Interviewer: The starting design is an antibody Fv against muconolactone Delta-isomerase from Actinomycetes.

The target sequence is: MEFLVRTENRLPADTPGQTRDQLRKAERERAMELRADGVLKRLWRVPGRNATIGLYEAEDPAALHDALTSLPMWPWMDVTVEPLATHPQER

The starting design is: VH: QVQLVQSGAEVKKPGSSVKVSCKASGYTFTDDYIHWVRQAPGQGLEWMGEIDPSDGYADYNQRFKGRVTITADESTSTAYMELSSLRSEDTAVYYCARTTFEGAVYIDIWGQGTLVTVSS VL: DIVMTQTPLSLSVTPGQPASISCRSSQSLVTTSGKNFLHWYLQKPGQSPQLLIYEVSKRASGVPDRFSGSGSGTDFTLKISRVEAEDVGVYYCMQARKMPFTFGQGTKLEIK

Co-folded model of the target and the binder:
Amino acid sequence: MEFLVRTENRLPADTPGQTRDQLRKAERERAMELRADGVLKRLWRVPGRNATIGLYEAEDPAALHDALTSLPMWPWMDVTVEPLATHPQER
Amino acid sequence: QVQLVQSGAEVKKPGSSVKVSCKASGYTFTDDYIHWVRQAPGQGLEWMGEIDPSDGYADYNQRFKGRVTITADESTSTAYMELSSLRSEDTAVYYCARTTFEGAVYIDIWGQGTLVTVSS
Amino acid sequence: DIVMTQTPLSLSVTPGQPASISCRSSQSLVTTSGKNFLHWYLQKPGQSPQLLIYEVSKRASGVPDRFSGSGSGTDFTLKISRVEAEDVGVYYCMQARKMPFTFGQGTKLEIK
């Protein structure tokens, strides 16, 4: 199944810069794994917001949840998930 | 069609800085990370760092102890690597390279390399 | 840092004969899903490196099937079933499991 996932980063503005940098590095490394596994297919930045839109592929919603919670930034993410189905015109 | 074209060779004195450019074409510049890798004469490859051109965030190999600065200019599709406080052992060919988003995390396209010679 | 160790550092091969290059990492390169972030590059004389094999065993576009990769965890092997003149250069393994990304020392392949 494919899922369109919007994530908005709520990391507190007063987070020490060193901590923020470490979290971003860890997030990058975990995202690299998800890309290699075919779970994270594409990412877009949302102009004007600290947010991303990701196209994910997972077996079911539980597998998607496991992938999202494995991201180091999970405790500070606001997440919206839209399950997708193939439109007949894309066939 | 996808290309990374780097600035020309430079000769520098110890203690100075060098800034190498890497112009991307044939793809959306902000879709993929740009890496910098160097190679001293007769030596192997050393990863220096990477940048996400979409937000300008860079990660560095700590071996360079803050002497390297990697930047990106989205408007010109160009990445830059600046190495300061140059030493003779910084004499090397400097490559920029791209990680494609489609597939595993690997470098798929390399620039032609820029020779930087540090000598007095 | 993950240290990548290649053996041999130099290899001289008669055309048509097989060649084998070993790469060992100081830490496991396996992900939670079982994928390994190990890649192979070839740098021909006077050229930039070029991707040869990615994710241990997947050949990059245009790479002949005489090149194959294998291994998992900490031990990886690149094999060339029949060495040809155009295979001359330096072969590097690279890990992309953890930053900083690191390369092996290189293996110089020469024709006898």

How does it sit on the target?

Designer: Every structure and binding effect here is inferred by computation, not measured. H: and L: mark the binder's heavy and light chains, and target residues have no prefix. Numbering runs sequentially along each chain, without an antibody scheme.

The Fv covers a mostly helical, highly charged surface. The heavy chain faces arginines: H:E50 and H:Y33 meet R28, H:D55 pairs with R24, H:Y57 lies against D21 and R24, and H:F101 rests on R35 and R42. The light chain faces acids: L:M99 meets E29, L:R97 pairs with E33, and L:S33 hydrogen-bonds to D37. Amid these charges, the nonpolar M32 touches H:V105, L:F37 and L:F101.

Interviewer: The first step is H:D55E/H:F101Y. Would you keep it or drop it?

Designer: Either way; predicted binding doesn't shift, so the starting design stays. The longer acid at H:55 trades a salt bridge with R24 for one with R45, while H:S54 loses touch with R45. The tyrosine keeps R42 but leaves R35. The gains and losses may simply cancel.

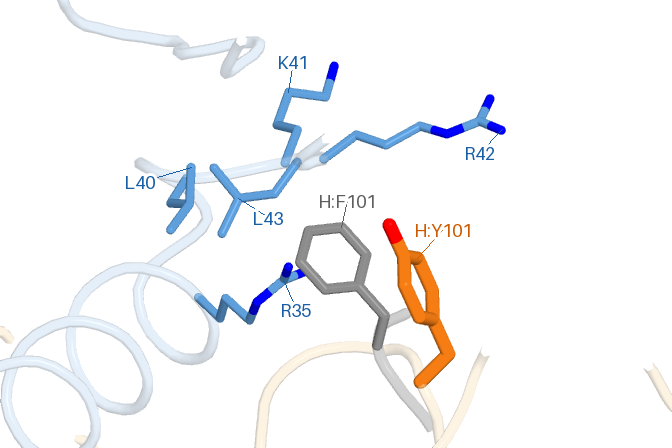
H:F101Y near target R35 and R42, with the old side chain gray, the new one orange and target residues blue. Only one of the repeated predictions is pictured each time, with dashes for its possible hydrogen bonds; only those that persist from model to model count as bonds in the text.

Interviewer: Say whether H:F101R/L:S33D raises binding.

Designer: It doesn't; it lowers predicted binding, and the variant has no reliable placement. Charge repulsion is plausible at both sites: an arginine replaces the ring against R35 and R42, and an aspartate replaces the serine bonded to D37. I can't separate their effects.

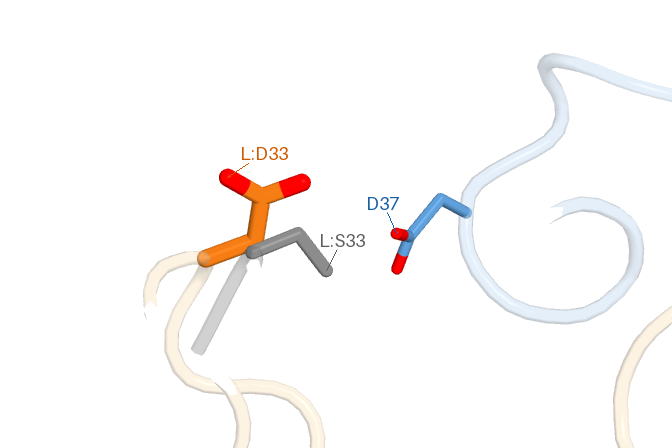
L:S33D beside target D37, with the variant laid onto the earlier design's pose.

Interviewer: Would dropping H:E50Y/L:T31H mean missing a better binder?

Designer: No; modelled binding declines. Tyrosine lacks the charge that lets H:E50 pair with R28, and histidine adds bulk where L:T31 only grazes E33 and D37. I suspect the lost salt bridge, but the swaps come together and the new geometry is uncertain.

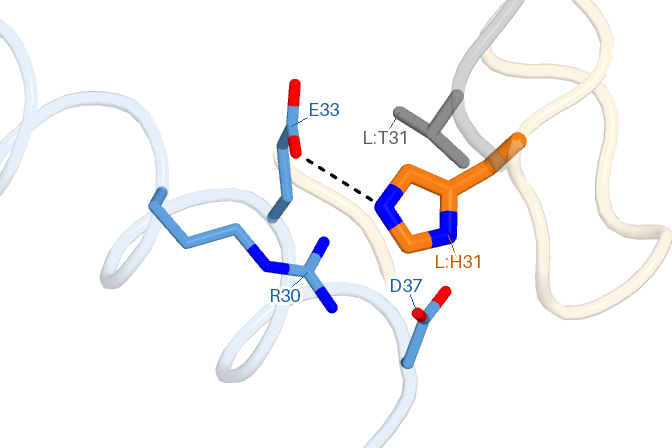
L:T31H with target R30, E33 and D37.

Interviewer: Would L:M99W bind better or worse than the best design so far?

Designer: Worse, by prediction. This methionine in the third light-chain loop lies along K25, R28 and E29, and its backbone hydrogen-bonds to E29. No dependable pose emerges with tryptophan. Its broad, rigid ring probably cannot follow the helix surface as a flexible chain does.

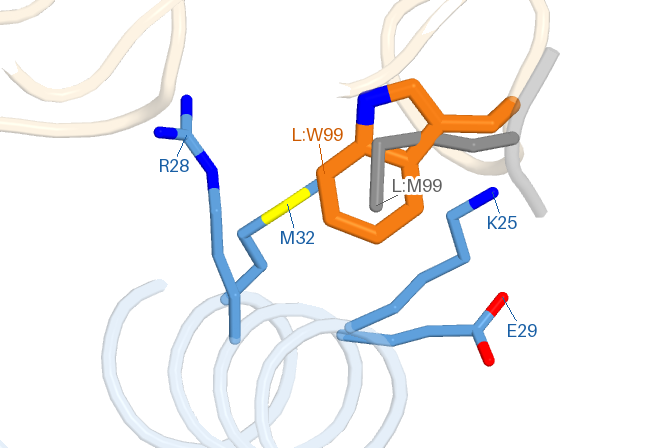
L:M99W with target K25, R28, E29 and M32.

Interviewer: Would you keep L:F37L or drop it?

Designer: Either way; computed binding holds level, and the swap isn't carried forward. The phenylalanine, in the first light-chain loop, covers M32, E33 and A36, whereas leucine just brushes A36. The ring apparently contributes less than its contacts suggest.

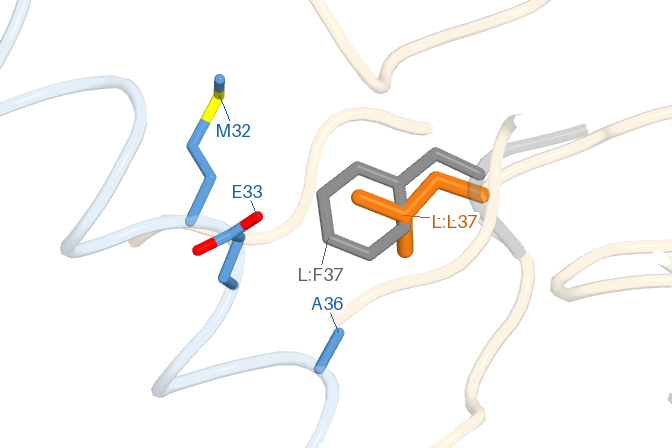
L:F37L with target M32, E33 and A36.

Interviewer: Does H:Y33M/H:F101W raise binding?

Designer: It doesn't; it is predicted to lower it. Methionine removes the ring and hydroxyl with which H:Y33 leans on and hydrogen-bonds to R28. Tryptophan needs more room beside R35 and R42. Either could be responsible, and the modelled complex is too uncertain to say.

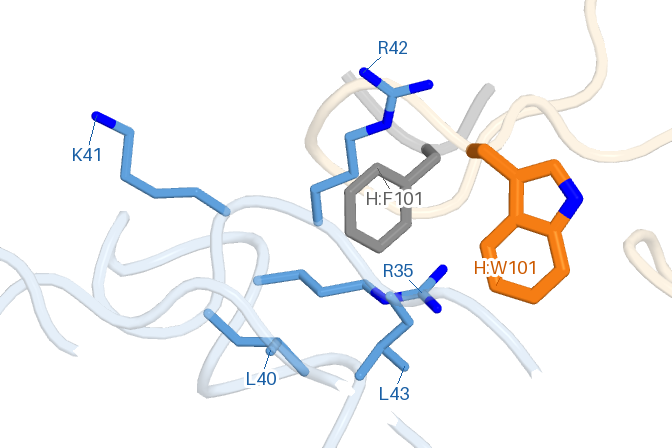
H:F101W with target R35 and L40 through L43.

Interviewer: If I leave out H:Y33N, am I missing a better binder?

Designer: No, drop it; predicted binding declines, with no clear placement. Here the change in the first heavy-chain loop stands alone. Asparagine can form hydrogen bonds, but it is short and not aromatic, so I infer that R28 favors tyrosine's reach and flat face.

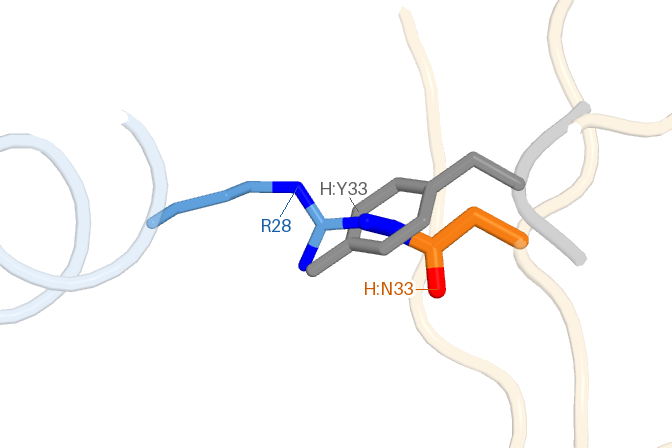
H:Y33N beside target R28.

Interviewer: Would L:F37I/L:R97N bind better or worse?

Designer: Neither; the prediction is about the same, and the starting design remains the best so far. Isoleucine keeps only A36 from the ring's contacts. Asparagine gives up the salt bridge to E33 and hardly reaches M32. That bridge may be worth little, as often happens when water competes for charged groups.

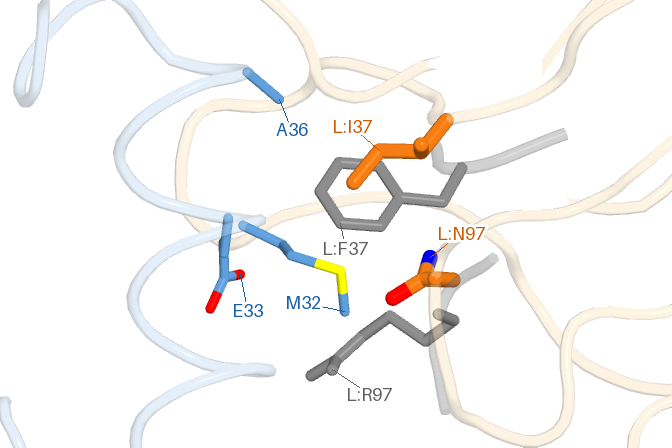
L:F37I/L:R97N with target M32, E33 and A36.

Interviewer: Keep or drop H:F101L/H:V105P?

Designer: Keep it; predicted binding improves, making this the best design so far. Both swaps lie in the third heavy-chain loop. Leucine stays against R35 but lets go of R42, and proline touches M32 as valine did. The contacts don't explain the gain. Proline restricts the backbone and might steady the loop, but neither swap can claim the credit alone.

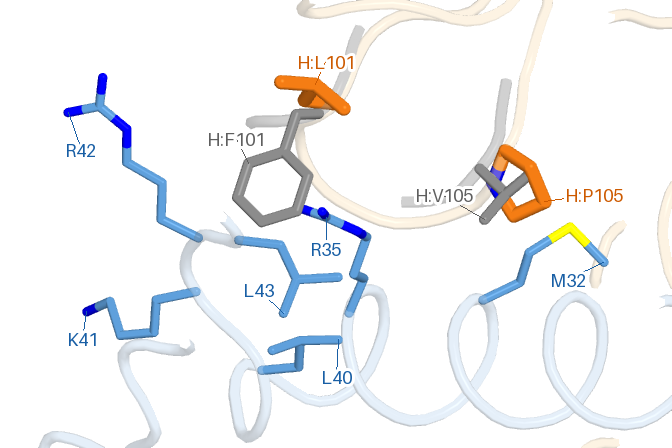
H:F101L/H:V105P with target M32, R35 and R42.

Interviewer: Say whether H:Y57I/H:P105F raises binding from there.

Designer: It doesn't; predicted binding falls sharply, and no trustworthy pose remains. H:Y57 rests on D21 and R24 and hydrogen-bonds to D21, a bond isoleucine's side chain cannot make. Phenylalanine puts a large ring where the compact proline meets M32. Lost bonding and crowding could both contribute.

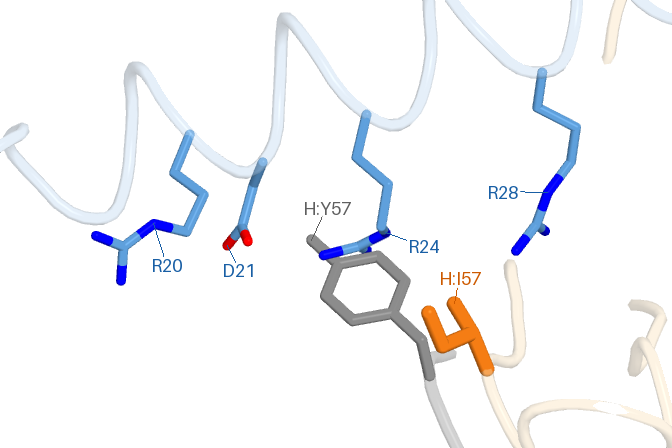
H:Y57I with target R20, D21, R24 and R28.

Interviewer: Would passing over H:D55P/L:F101M cost me a better binder?

Designer: No; it is expected to bind far worse, and its position on the target is unresolved. In the best design so far, H:D55 forms salt bridges with both R24 and R45. Proline erases that charge and may distort the second heavy-chain loop. The other swap takes an aromatic ring away from M32, so the blame could be shared.

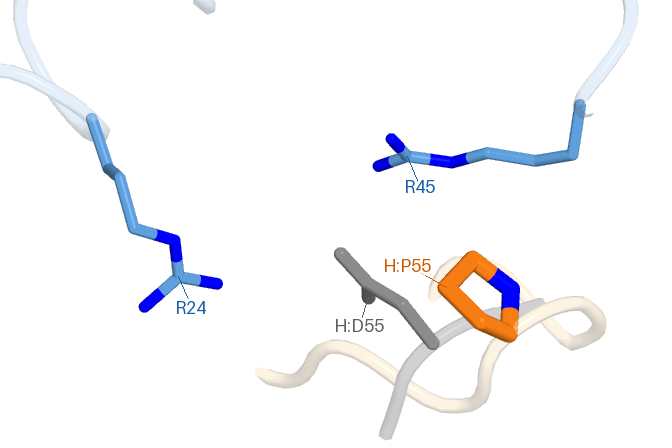
H:D55P with target R24 and R45.

Interviewer: Would L:T32E/L:F37L bind better or worse than the best design so far?

Designer: Better, as modelled, and both swaps carry forward. The threonine scarcely reaches R30 and E33. Glutamate forms a salt bridge with R30, with backbone hydrogen bonds to E33 and D37, although it also sits near D37's like charge. Leucine keeps only the A36 contact. Nearby, H:A104 settles against A36 as L:K35 stops packing there, and L:S33 gains a backbone hydrogen bond to D37.

Since L:F37L alone is neutral in the starting design, the glutamate is the likelier contributor, though it is never tried by itself.

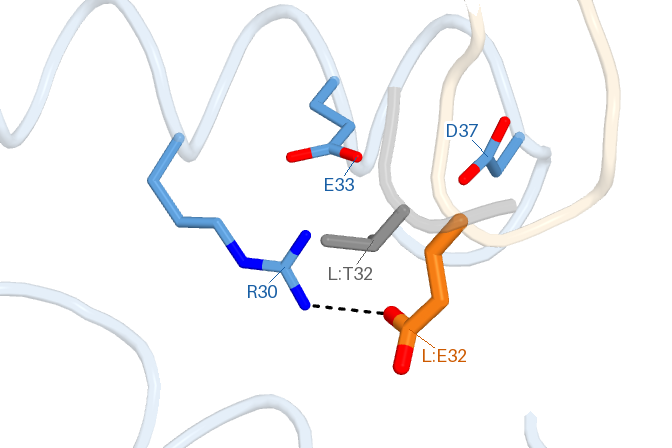
L:T32E with target R30, E33 and D37.

Interviewer: Would you keep H:Y33E/L:T31N or drop it?

Designer: Drop it; computed binding suffers badly, and the pose is in doubt. Glutamate might seem a natural partner for R28, but it removes the ring lying against that arginine, and H:E50 already supplies an acid. L:T31 by now touches E33 and hydrogen-bonds to D37, a fit asparagine may upset.

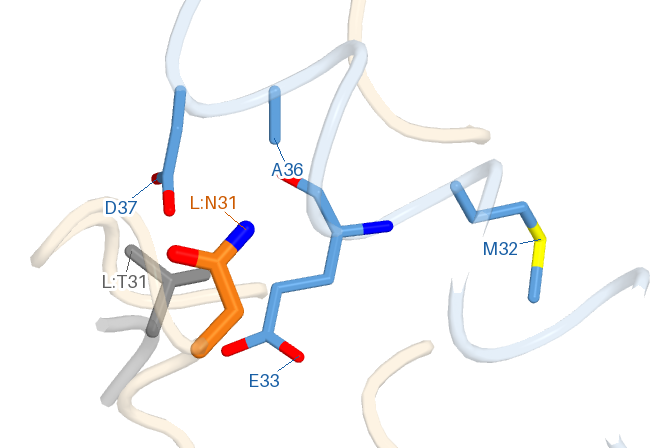
L:T31N laid onto the earlier design's pose, with target M32, E33, A36 and D37.

Interviewer: Does H:Y57Q/L:K98N raise binding?

Designer: No, it lowers predicted binding a great deal, leaving no convincing arrangement. H:Y57 lies against R24, while L:K98 only skims E29. That makes the lost ring my main suspect, although this pair doesn't isolate it.

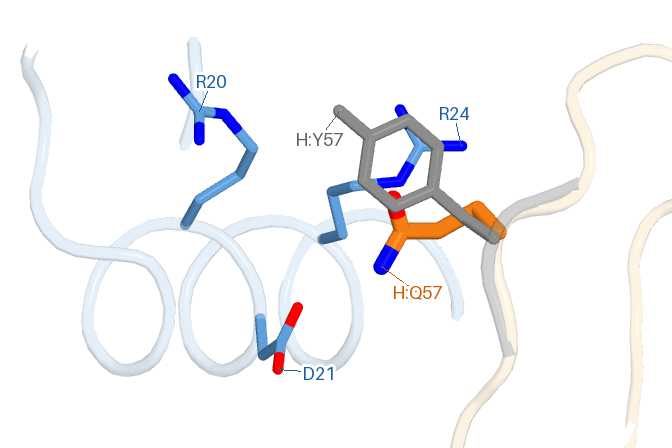
H:Y57Q laid onto the earlier design's pose, with target R20, D21 and R24.

Interviewer: Would dropping L:K98R mean missing a better binder?

Designer: No, it is predicted to bind about the same, so lysine stays. Arginine turns the glancing contact with E29 into a salt bridge, and H:Y57 picks up contact with D21. Those additions look favorable, and the contacts don't explain why they bring no benefit.

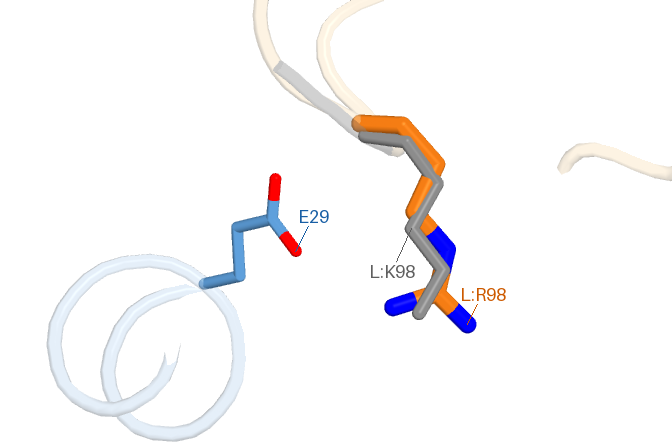
L:K98R beside target E29.

Interviewer: Would L:M99L bind better or worse?

Designer: Better, by prediction, and it becomes the best design so far. Leucine preserves the backbone hydrogen bonds to K25 and E29 and the packing against K25 and R28, and now also nestles against E29 and M32. H:Y57 gains contact with D21 too. Given the result with tryptophan, shape seems to matter more than hydrophobic bulk: a compact, branched chain may fill this space without crowding it.

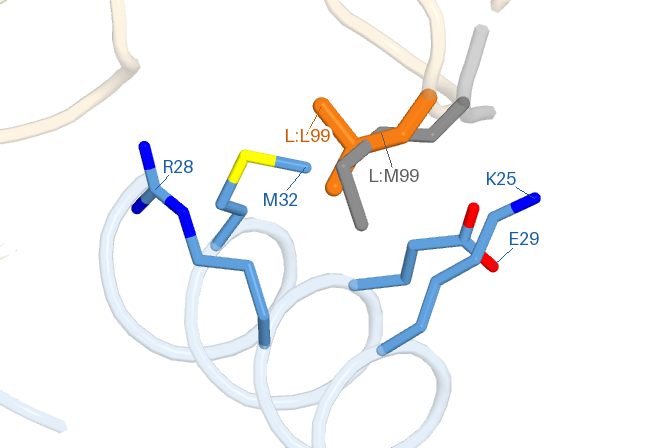
L:M99L with target K25, R28, E29 and M32.

Interviewer: Keep or drop L:R97K?

Designer: Either way; modelled binding doesn't shift, and arginine stays. Lysine loses the salt bridge to E33 and only grazes it and M32. Elsewhere, H:L101 gains contact with R35 while H:Y57 loses its packing on D21. As with the asparagine variant, this bridge appears dispensable.

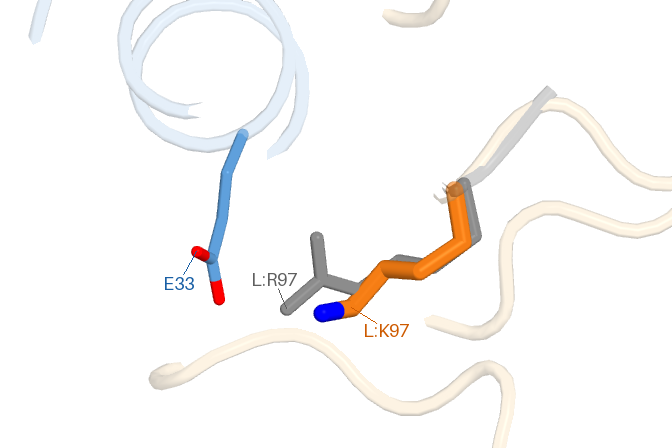
L:R97K beside target E33.

Interviewer: Say whether L:K98R raises binding with L:L99 in place.

Designer: It doesn't; predicted binding is flat, and lysine is retained. In this design L:K98 already forms a salt bridge with E29, so arginine seems merely to do the same job.

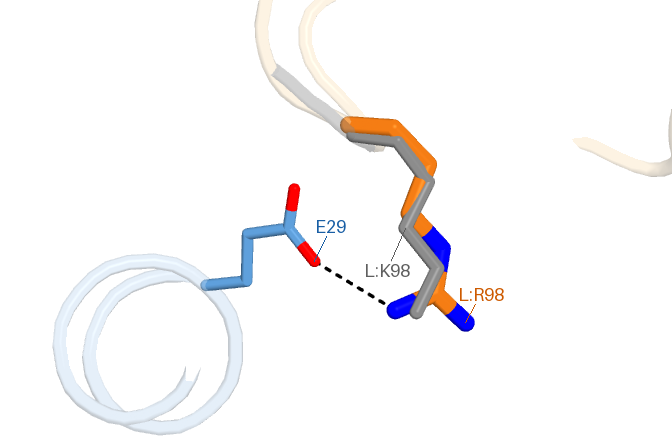
L:K98R with target E29.

Interviewer: Which design comes out best overall?

Designer: The one carrying H:F101L/H:V105P/L:T32E/L:F37L/L:M99L. It is predicted to bind far better than the starting design, and its interface is modelled with confidence.

Its sequence is: VH: QVQLVQSGAEVKKPGSSVKVSCKASGYTFTDDYIHWVRQAPGQGLEWMGEIDPSDGYADYNQRFKGRVTITADESTSTAYMELSSLRSEDTAVYYCARTTLEGAPYIDIWGQGTLVTVSS VL: DIVMTQTPLSLSVTPGQPASISCRSSQSLVTESGKNLLHWYLQKPGQSPQLLIYEVSKRASGVPDRFSGSGSGTDFTLKISRVEAEDVGVYYCMQARKLPFTFGQGTKLEIK

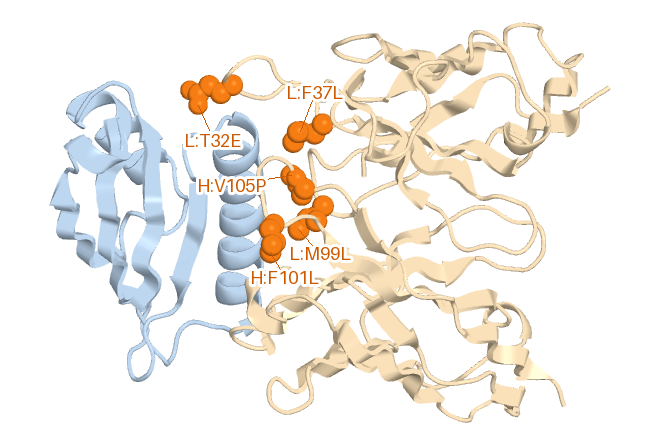
The whole final complex, with the target pale blue, the binder pale orange and the side chains that differ from the start as orange spheres.

Interviewer: What does this target want from a binder?

Designer: The predictions favor acids facing its arginines: H:E50 at R28, H:D55 at R24 and R45, and L:E32 at R30. They also favor tyrosines alongside, with H:Y33 on R28 and H:Y57 on D21 and R24. Of these, only H:Y33 is tested alone; the rest are inferred from contacts and paired swaps.

Around M32, they favor compact nonpolar side chains, most clearly leucine at L:99. Proline at H:105 is favored together with leucine at H:101, and the ring of L:F101 stays against M32. The small hydroxyl-bearing L:T31 and L:S33 supply hydrogen bonds to D37. There is latitude at L:37 and L:97, and either lysine or arginine serves at L:98.

The predictions argue against tryptophan at L:99 and against giving up the tyrosine at H:33. More tentatively, they discourage removing H:Y57 or the heavy-chain acids, putting a positive charge at H:101 beside R35 and R42, or placing an acid at L:33 directly against D37.